Modelled Replacements in a Minibinder Against a GIY-YIG Nuclease

A tryptophan is the landmark of this site: a broad, flat, mostly nonpolar surface on a target helix, with arginine and glutamate close by. It belongs to a GIY-YIG nuclease from Xanthomonadales, a member of a family of DNA-cutting enzymes. The binder is a 64-residue minibinder whose N-terminal loop and two helices face the site. Every structure and every outcome below is a model's prediction; none has been measured in an experiment.

Target sequence: MERQPCVYLLASARNGTIYVGVTSDLVTRIWQHREHVAGGFSARHDVTRLVWYEQHDAMESAIQREKRIKKWNREWKLRLIDSSNPSWRDLWPEIIGAVPTANVHGSPPSRG
Starting binder sequence: QEEYEDSPYKNEADRRFTEYIIRKLRRAYRKLKEAGLSDETVRREFEKAEKKLRKEYRDWMKRQ

In silico complex, binder last:
């Protein structure tokens, strides 16, 4: 099964604590955060709501994007979420319901 | 570059069981969407399905 490189943002609530991550399997990774089996920052702060993600064609580009976003101040991270997901809707059902993305060529998700 | 994911699986059994859980979540969501239910009902029923699967996962983890 082909991997889906993604960079993503989790939040504890609207305007809450933000976690930035990168993964080759978004659905599995978000499940792990929701179960707190991922440990670390997200488990300590109950940061489990998926509020933004961006699919890439390669892990290298996703990793570079994640590194850049991690360095942003909080205001820039909030604007990233607000521009595509102004209600800070939990996107978990969306990624569960999506077909495998083997035929999608690196387009960022833009619809909720 | 080897640290681009921060979620360690314990072993192959853990990975396989997680994949099983994800397949069941996808199936549950698909069935709800195909039933023609309102978006609110789908969300509510999917949350119930997730809770059951979360319990199943935690019970399995205790036996490992």
């Amino acid at each position: 099964m082909e991997r889906q490189p993604c960079v993503y943002l989790l939040a504890s609530a609207r305007n809450g604590t933000i976690y930035v991550g990168v993964t080759s399997d978004l659905v599995t990774r978000i499940w792990q955060h929701r179960e707190h089996v991922a440990g670390g920052f997200s488990a300590r702060h109950d940061v489990t709501r998926l509020v933004w993600y961006e699919q890439h064609d390669a892990m290298e580009s996703a990793i570079q994007r994640e590194k850049r976003i991690k360095k942003w101040n909080r205001e820039w991270k909030l604007r990233l979420i607000d521009s595509s997901n102004p209600s800070w809707r939990d996107l978990w059902p969306e990624i569960i319901g999506a077909v495998p993305t083997a035929n999608v060529h690196g387009s960022p998700p833009s619809r909720g | 570059q080897e640290e681009y994911e921060d979620s360690p699986y314990k072993n192959e059994a853990d990975r396989r069981f997680t994949e099983y859980i994800i397949r069941k979540l996808r199936r549950a969501y698909r069935k709800l969407k195909e039933a023609g239910l309102s978006d609110e009902t789908v969300r509510r029923e999917f949350e119930k399905a997730e809770k059951k699967l979360r319990k199943e996962y935690r019970d399995w983890m205790k036996r490992q």

The landmark is target Trp31. In the starting model, binder helix 1 lays Ile21, Ile22 and Leu25 against it, and Tyr57 of helix 2 joins them. Nearby, target Arg34 and Glu35 offer charge, while target Trp92, Pro93 and Ile96 form a second nonpolar patch. The binder's loop runs past target Val22, Thr28, Met59 and Ile63. The parent sequence is at first the starting design; a candidate takes its place only if it is predicted to be better.

1. The first candidate carries I21V, in binder helix 1. Ile21 rests against target Trp31. The replacement is computed to be neutral, and the parent sequence stays as it is. Val21 still meets Trp31, although the pose shifts, and nearby Ile22 and Arg54 pick up contacts with target Thr28 and Trp31. Valine is only slightly smaller than isoleucine and just as nonpolar, which probably explains the small effect.

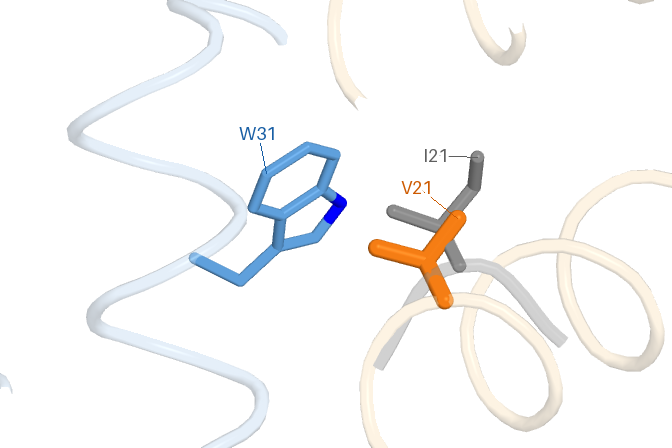
Close-up of I21V with target Trp31; the old side chain is gray, the new one orange and the target's residues blue. Throughout, dashed lines are the polar contacts of just the one model drawn; a bond that most other predictions lack is treated as absent in the text.

2. This candidate combines S7P/L25Y/R58I. Ser7, in the loop, makes only faint contact with target Arg29 and Gln32. Leu25, in helix 1, sits against Trp31, Trp92 and Ile96, and Arg58, in helix 2, forms a salt bridge with target Glu35. Together the replacements are expected to hurt, and none is kept. Pro7 reaches Arg29 and Tyr25 keeps all three of leucine's contacts, but Ile58 has no lasting contact with the target. An uncharged isoleucine cannot pair with Glu35, which is a likely part of the cost, though the three effects are not separated.

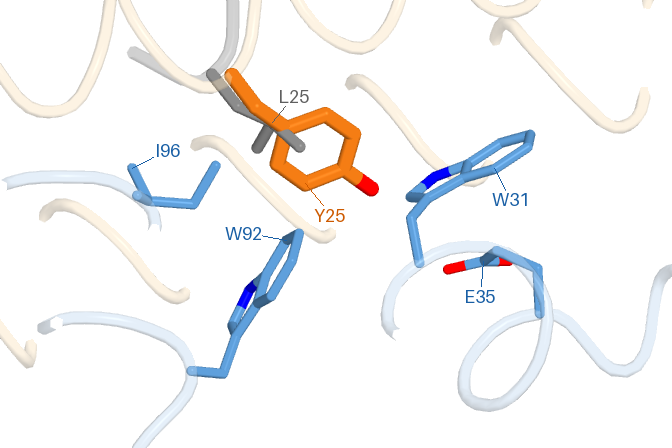
Close-up of L25Y with target Trp31, Glu35, Trp92 and Ile96.

3. L25N/F46M alters both helices. Leu25 touches Trp31, Trp92 and Ile96, while Phe46, in helix 2, leans on Ile96 alone. The candidate is a much poorer predicted binder than the parent sequence, which is retained. The model settles on no reliable placement for it, so there are no new contacts to interpret. Polar asparagine is a poor match for a nonpolar patch and may be part of the problem, but the pair cannot be divided.

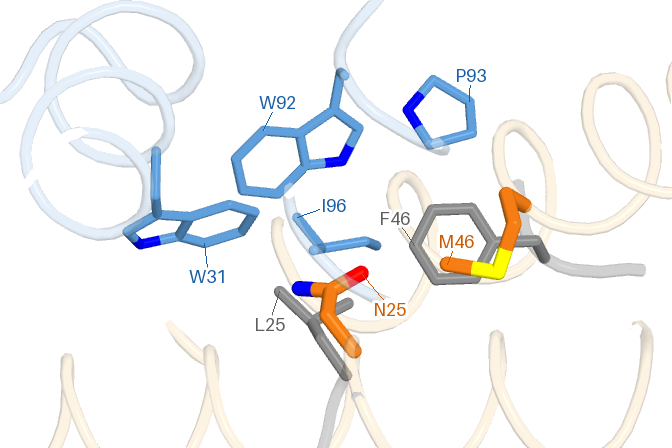
Close-up of L25N/F46M with target Trp31, Trp92, Pro93 and Ile96.

4. E5G is a single replacement in the loop, where Glu5 only grazes target Val22 and Thr23. The change is predicted to make no real difference, so the parent sequence carries on. Gly5 has no steady contact of its own, while the backbone of neighboring Pro8 gains a hydrogen bond to target Gln32. Little contact was at stake here, which fits the flat result.

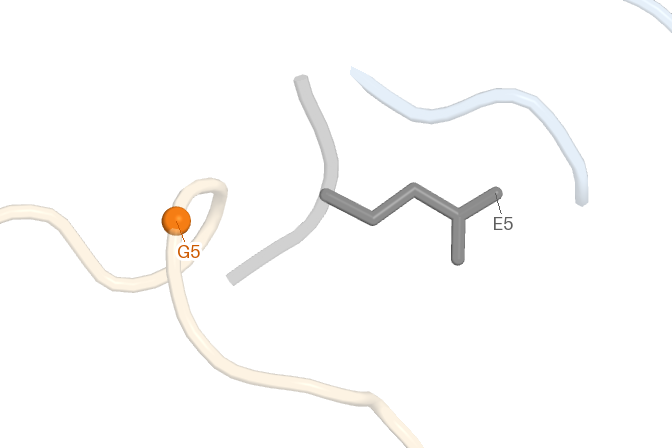
Close-up of E5G, with the old binder laid onto the new pose; no target residue is close enough to be drawn.

5. Y4F/L25V pairs a loop position with one in helix 1. Tyr4 nestles among target Val22, Met59 and Ile63; Leu25 covers Trp31, Trp92 and Ile96. This candidate is computed to be on a par with the parent sequence, and neither replacement is carried forward. Phe4 keeps only Ile63, and Val25 keeps Trp31 and Ile96 but not Trp92. Ile22 gains Thr28 and Arg54 gains Trp31. Both new side chains remain nonpolar, so the patch probably keeps much of its character.

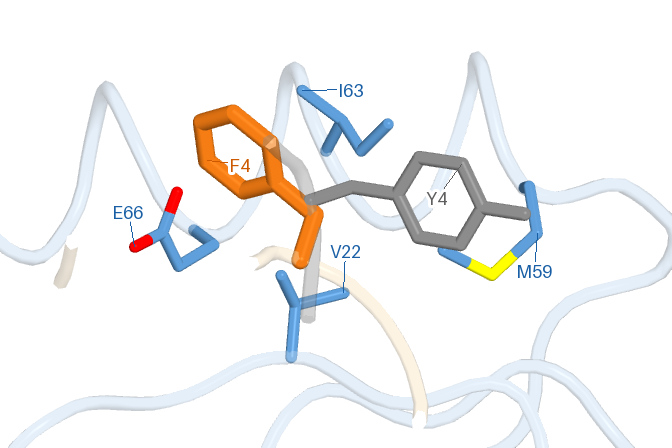
Close-up of Y4F with target Val22, Met59, Ile63 and Glu66.

6. I22V trims a helix 1 residue that touches both target Val27 and Trp31. It is computed to be unfavorable, and isoleucine remains in the parent sequence. Val22 holds on to Val27 but loses Trp31, and Tyr4 drops its contact with Met59. The shorter side chain probably fills this spot less completely.

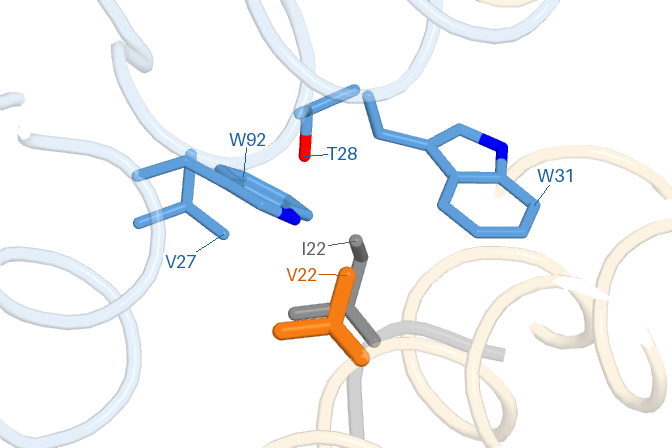
Close-up of I22V with target Val27, Thr28, Trp31 and Trp92.

7. E50Y replaces an acidic residue in helix 2. Glu50 forms a salt bridge with target Arg34, hydrogen-bonds to target Trp92 and also lies against that tryptophan. The candidate is predicted to bind more weakly, and the parent sequence keeps Glu50. Tyr50 moves onto Trp31 and hydrogen-bonds to Arg34 and Glu35. Tyrosine is uncharged, however, so the salt bridge is gone, and its new contacts seem not to make up for that.

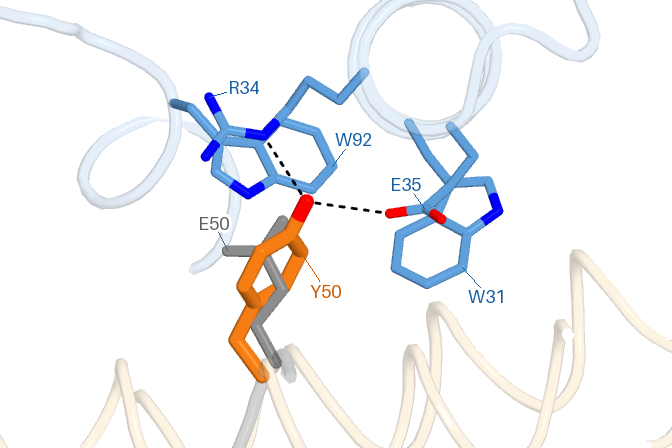
Close-up of E50Y with target Trp31, Arg34, Glu35 and Trp92.

8. E3P/D6V/E50D makes two replacements in the loop and one in helix 2. Glu3 has no lasting contact, Asp6 only skims target Arg29, and Glu50 makes the Arg34 and Trp92 interactions just described. This candidate is a better predicted binder, and all three replacements enter the parent sequence. Neither Pro3 nor Val6 gains a steady contact. Asp50 keeps the salt bridge and the hydrogen bond but no longer lies against Trp92. Arg54 now rests on Trp31 and hydrogen-bonds to the backbone of Arg34. The acid at position 50 keeps its charge pairing, but the contacts do not show which replacement brings the gain.

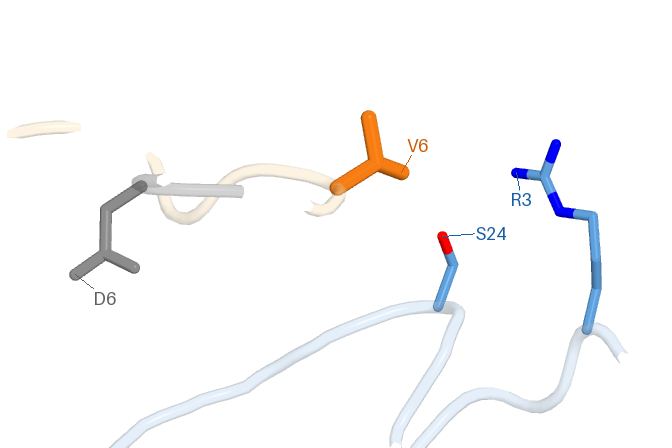
Close-up of D6V, with the old binder laid onto the new pose and target Arg3 and Ser24 drawn.

9. R43Y/D50E stays within helix 2. In the current parent sequence Arg43 has no steady contact, and Asp50 holds Arg34 and Trp92. The pair is expected to hurt, so Arg43 and Asp50 both stay. Tyr43 settles against target Pro93, and Glu50 keeps the salt bridge and hydrogen bond while regaining its contact with Trp92. On paper the contacts grow, so they do not explain the poorer prediction.

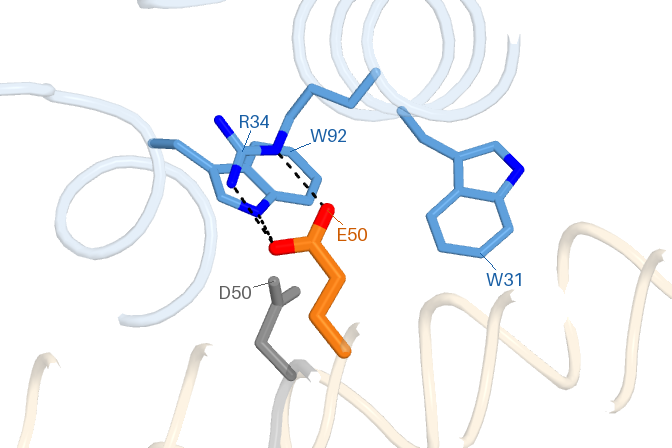
Close-up of D50E with target Trp31, Arg34 and Trp92.

10. E5G/Y9F returns to the loop. Glu5 has no lasting contact in this parent sequence, and Tyr9 only brushes target Thr28 and Gln32. The candidate is predicted to bind more tightly, and both replacements are carried forward. Gly5 lightly meets Thr23 and Arg29, while Phe9 makes the same faint contacts as tyrosine did. These changes are too small to account for the gain. E5G alone was neutral in the starting design, but the parent sequence has changed since then, so the credit remains shared.

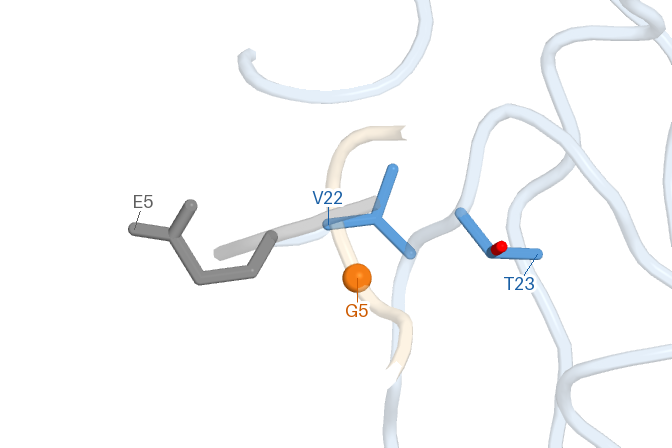
Close-up of E5G with target Val22 and Thr23.

11. F9Y/I21V/L25V undoes one recent loop replacement and trims two helix 1 residues. Phe9 grazes Thr28 and Gln32, Ile21 meets Trp31, and Leu25 meets Trp31 and Ile96. The candidate is computed to be neither better nor worse, and the parent sequence is unchanged. Tyr9 and Val21 keep the old contacts. Val25 retains only Ile96, but Ile22 gains Trp31, while Val6 loses Arg29. Nonpolar cover over Trp31 persists, which may be why the balance holds.

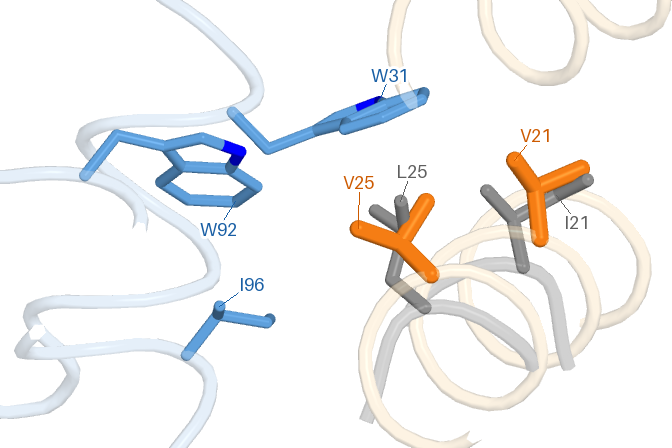
Close-up of L25V/I21V with target Trp31, Trp92 and Ile96.

12. F46W enlarges an aromatic residue in helix 2. Phe46 now lies against Trp92, Pro93 and Ile96. The replacement is computed to be unfavorable, and phenylalanine stays. Trp46 touches the same three residues, and binder Glu2 even gains a salt bridge with Arg29, but Tyr29 loses Ile96. The bulkier side chain may crowd its neighbors in this patch.

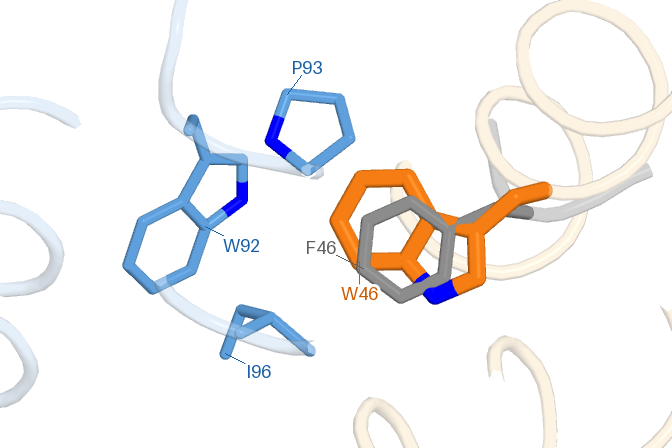
Close-up of F46W with target Trp92, Pro93 and Ile96.

13. D50W puts a large aromatic residue where Asp50 forms its salt bridge with Arg34 and its hydrogen bond to Trp92. The candidate is predicted to bind far more weakly, and Asp50 is retained. Trp50 lies over Trp31 and Arg34, but both of aspartate's interactions vanish, and Val6 loses Thr28 and Arg29. Losing the negative charge beside Arg34 is the likeliest reason, perhaps made worse by the added bulk.

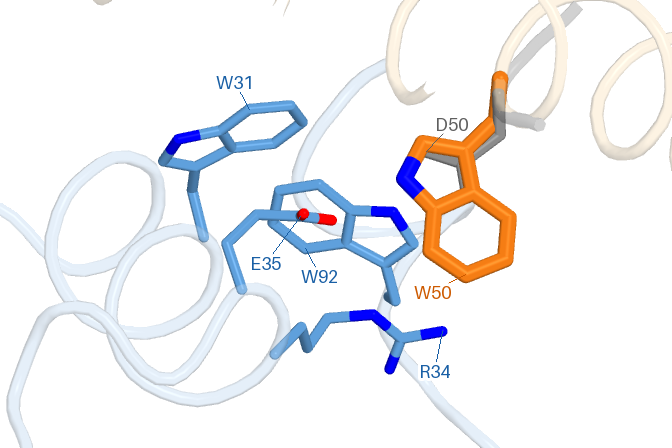
Close-up of D50W with target Trp31, Arg34, Glu35 and Trp92.

14. S7V is a lone loop replacement. Ser7 hydrogen-bonds to Arg29, and its backbone hydrogen-bonds to Gln32. Valine here is expected to help, and it joins the parent sequence. Val7 keeps the backbone bond to Gln32, gives up the one to Arg29 and gains contact with target Ala38. Pro3 now meets target Arg3 and Asp25, although Val6 loses Arg29. The new nonpolar contact with Ala38 probably outweighs the lost polar one.

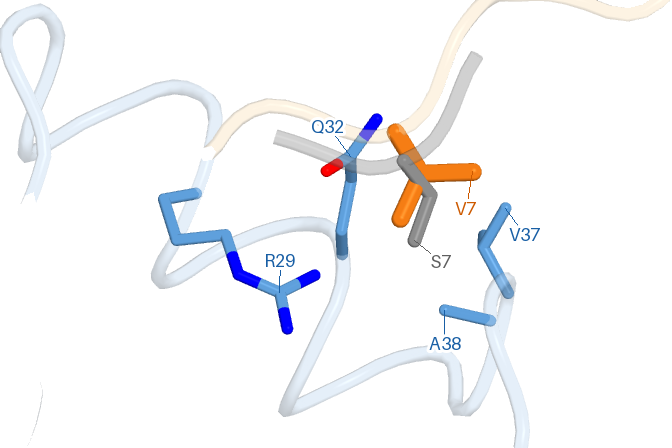
Close-up of S7V with target Arg29, Gln32, Val37 and Ala38.

15. R43E/F46Y/D50S makes three replacements in helix 2. Arg43 now lies along target Arg89, despite their matching charges, and hydrogen-bonds to the backbone of target Asp90. Phe46 covers Pro93 and Ile96, and Asp50 holds Arg34 and Trp92. The trio is a poorer predicted binder, and none of it is kept. Glu43 has no steady contact, Tyr46 hydrogen-bonds to Trp92, and Ser50 only skims Glu35. The pose shifts: Tyr4 finds target Glu66 and Gly5 forms a backbone bond with Ser24, while Pro3 loses both its contacts and the backbone of Tyr4 loses Thr23. Uncharged serine cannot form the salt bridge with Arg34, a probable part of the cost.

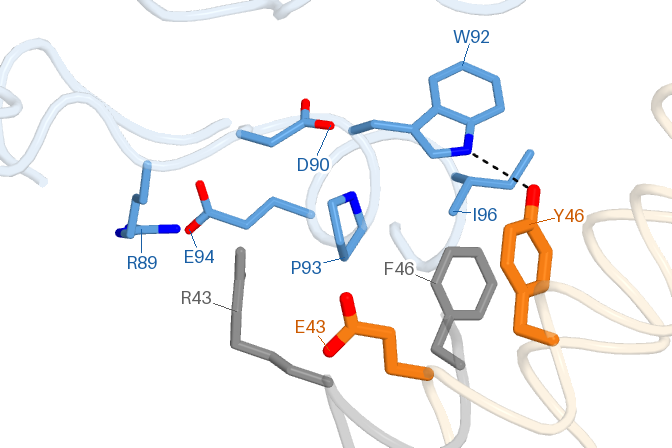
Close-up of F46Y/R43E with target Arg89, Asp90, Trp92, Pro93, Glu94 and Ile96.

16. I21V/R43Y joins a helix 1 replacement to one in helix 2. Ile21 sits on Trp31; Arg43 holds Arg89 and the backbone of Asp90. The candidate is expected to hurt, and the parent sequence stands. Val21 keeps Trp31, and Tyr43 turns to Pro93 but loses both of arginine's contacts. Pro3 loses Arg3 and Asp25, and the backbone of Tyr4 loses Thr23. Since I21V alone was neutral in the starting design, the loss of arginine's polar contact is the likelier culprit, though this pair does not prove it.

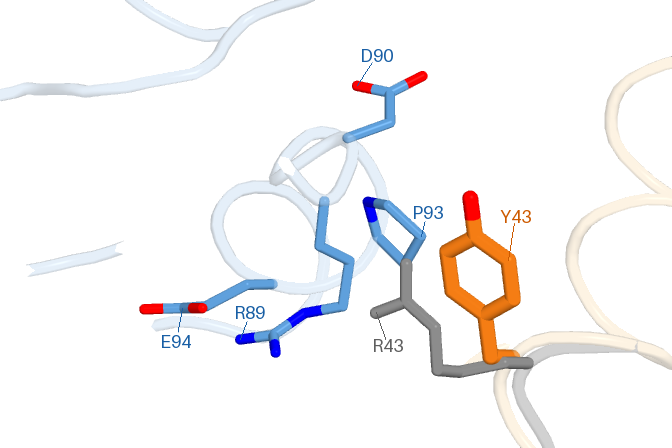
Close-up of R43Y with target Arg89, Asp90, Pro93 and Glu94.

The best design overall is the candidate from trial 14, which carries E3P/E5G/D6V/S7V/Y9F/E50D relative to the start. It is predicted to be a far better binder than the starting design, with a confidently modelled interface.

Final binder sequence: QEPYGVVPFKNEADRRFTEYIIRKLRRAYRKLKEAGLSDETVRREFEKADKKLRKEYRDWMKRQ

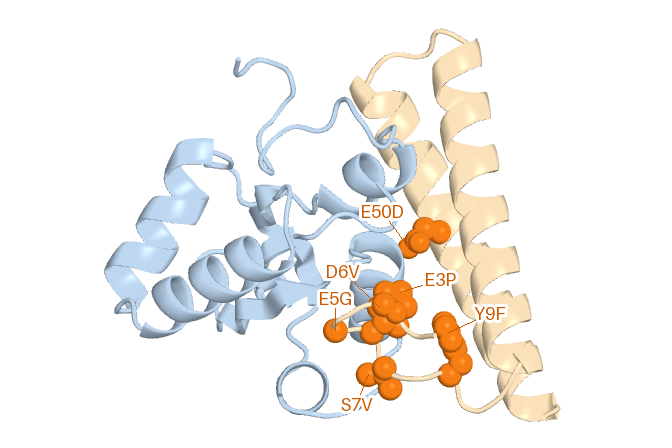
The whole final complex, with the target pale blue, the binder pale orange and the side chains that differ from the start shown as orange spheres.

What this target wants, as far as the predictions go, is a nonpolar helix face over Trp31 and Ile96, flanked by well-placed charge. Position 22 favors isoleucine over valine. Position 21 accepts either, and position 25 seems to tolerate leucine or valine; asparagine and tyrosine there appear only in losing combinations. Position 46 favors phenylalanine: tryptophan is unfavorable alone, and methionine and tyrosine occur only in poorer combinations.

Position 50 calls for an acid facing Arg34. Tyrosine and tryptophan are each unfavorable there alone, and serine fails in company; aspartate may suit better than glutamate, but no candidate isolates that choice. Arginine looks preferable at position 43, since both combinations with tyrosine and the one with glutamate do worse. Arg58 is worth keeping for its salt bridge with Glu35, though its loss was tested only alongside other changes.

In the loop, valine at position 7 is the clearest gain. Pro3, Gly5, Val6 and Phe9 arrive in favorable combinations, so their separate worth is open. The predictions favor keeping the charge pairs and the snug nonpolar fit, and avoiding bulky aromatics at position 50 or a larger ring at position 46. A longer list of contacts is not, by itself, a sign of a better predicted binder.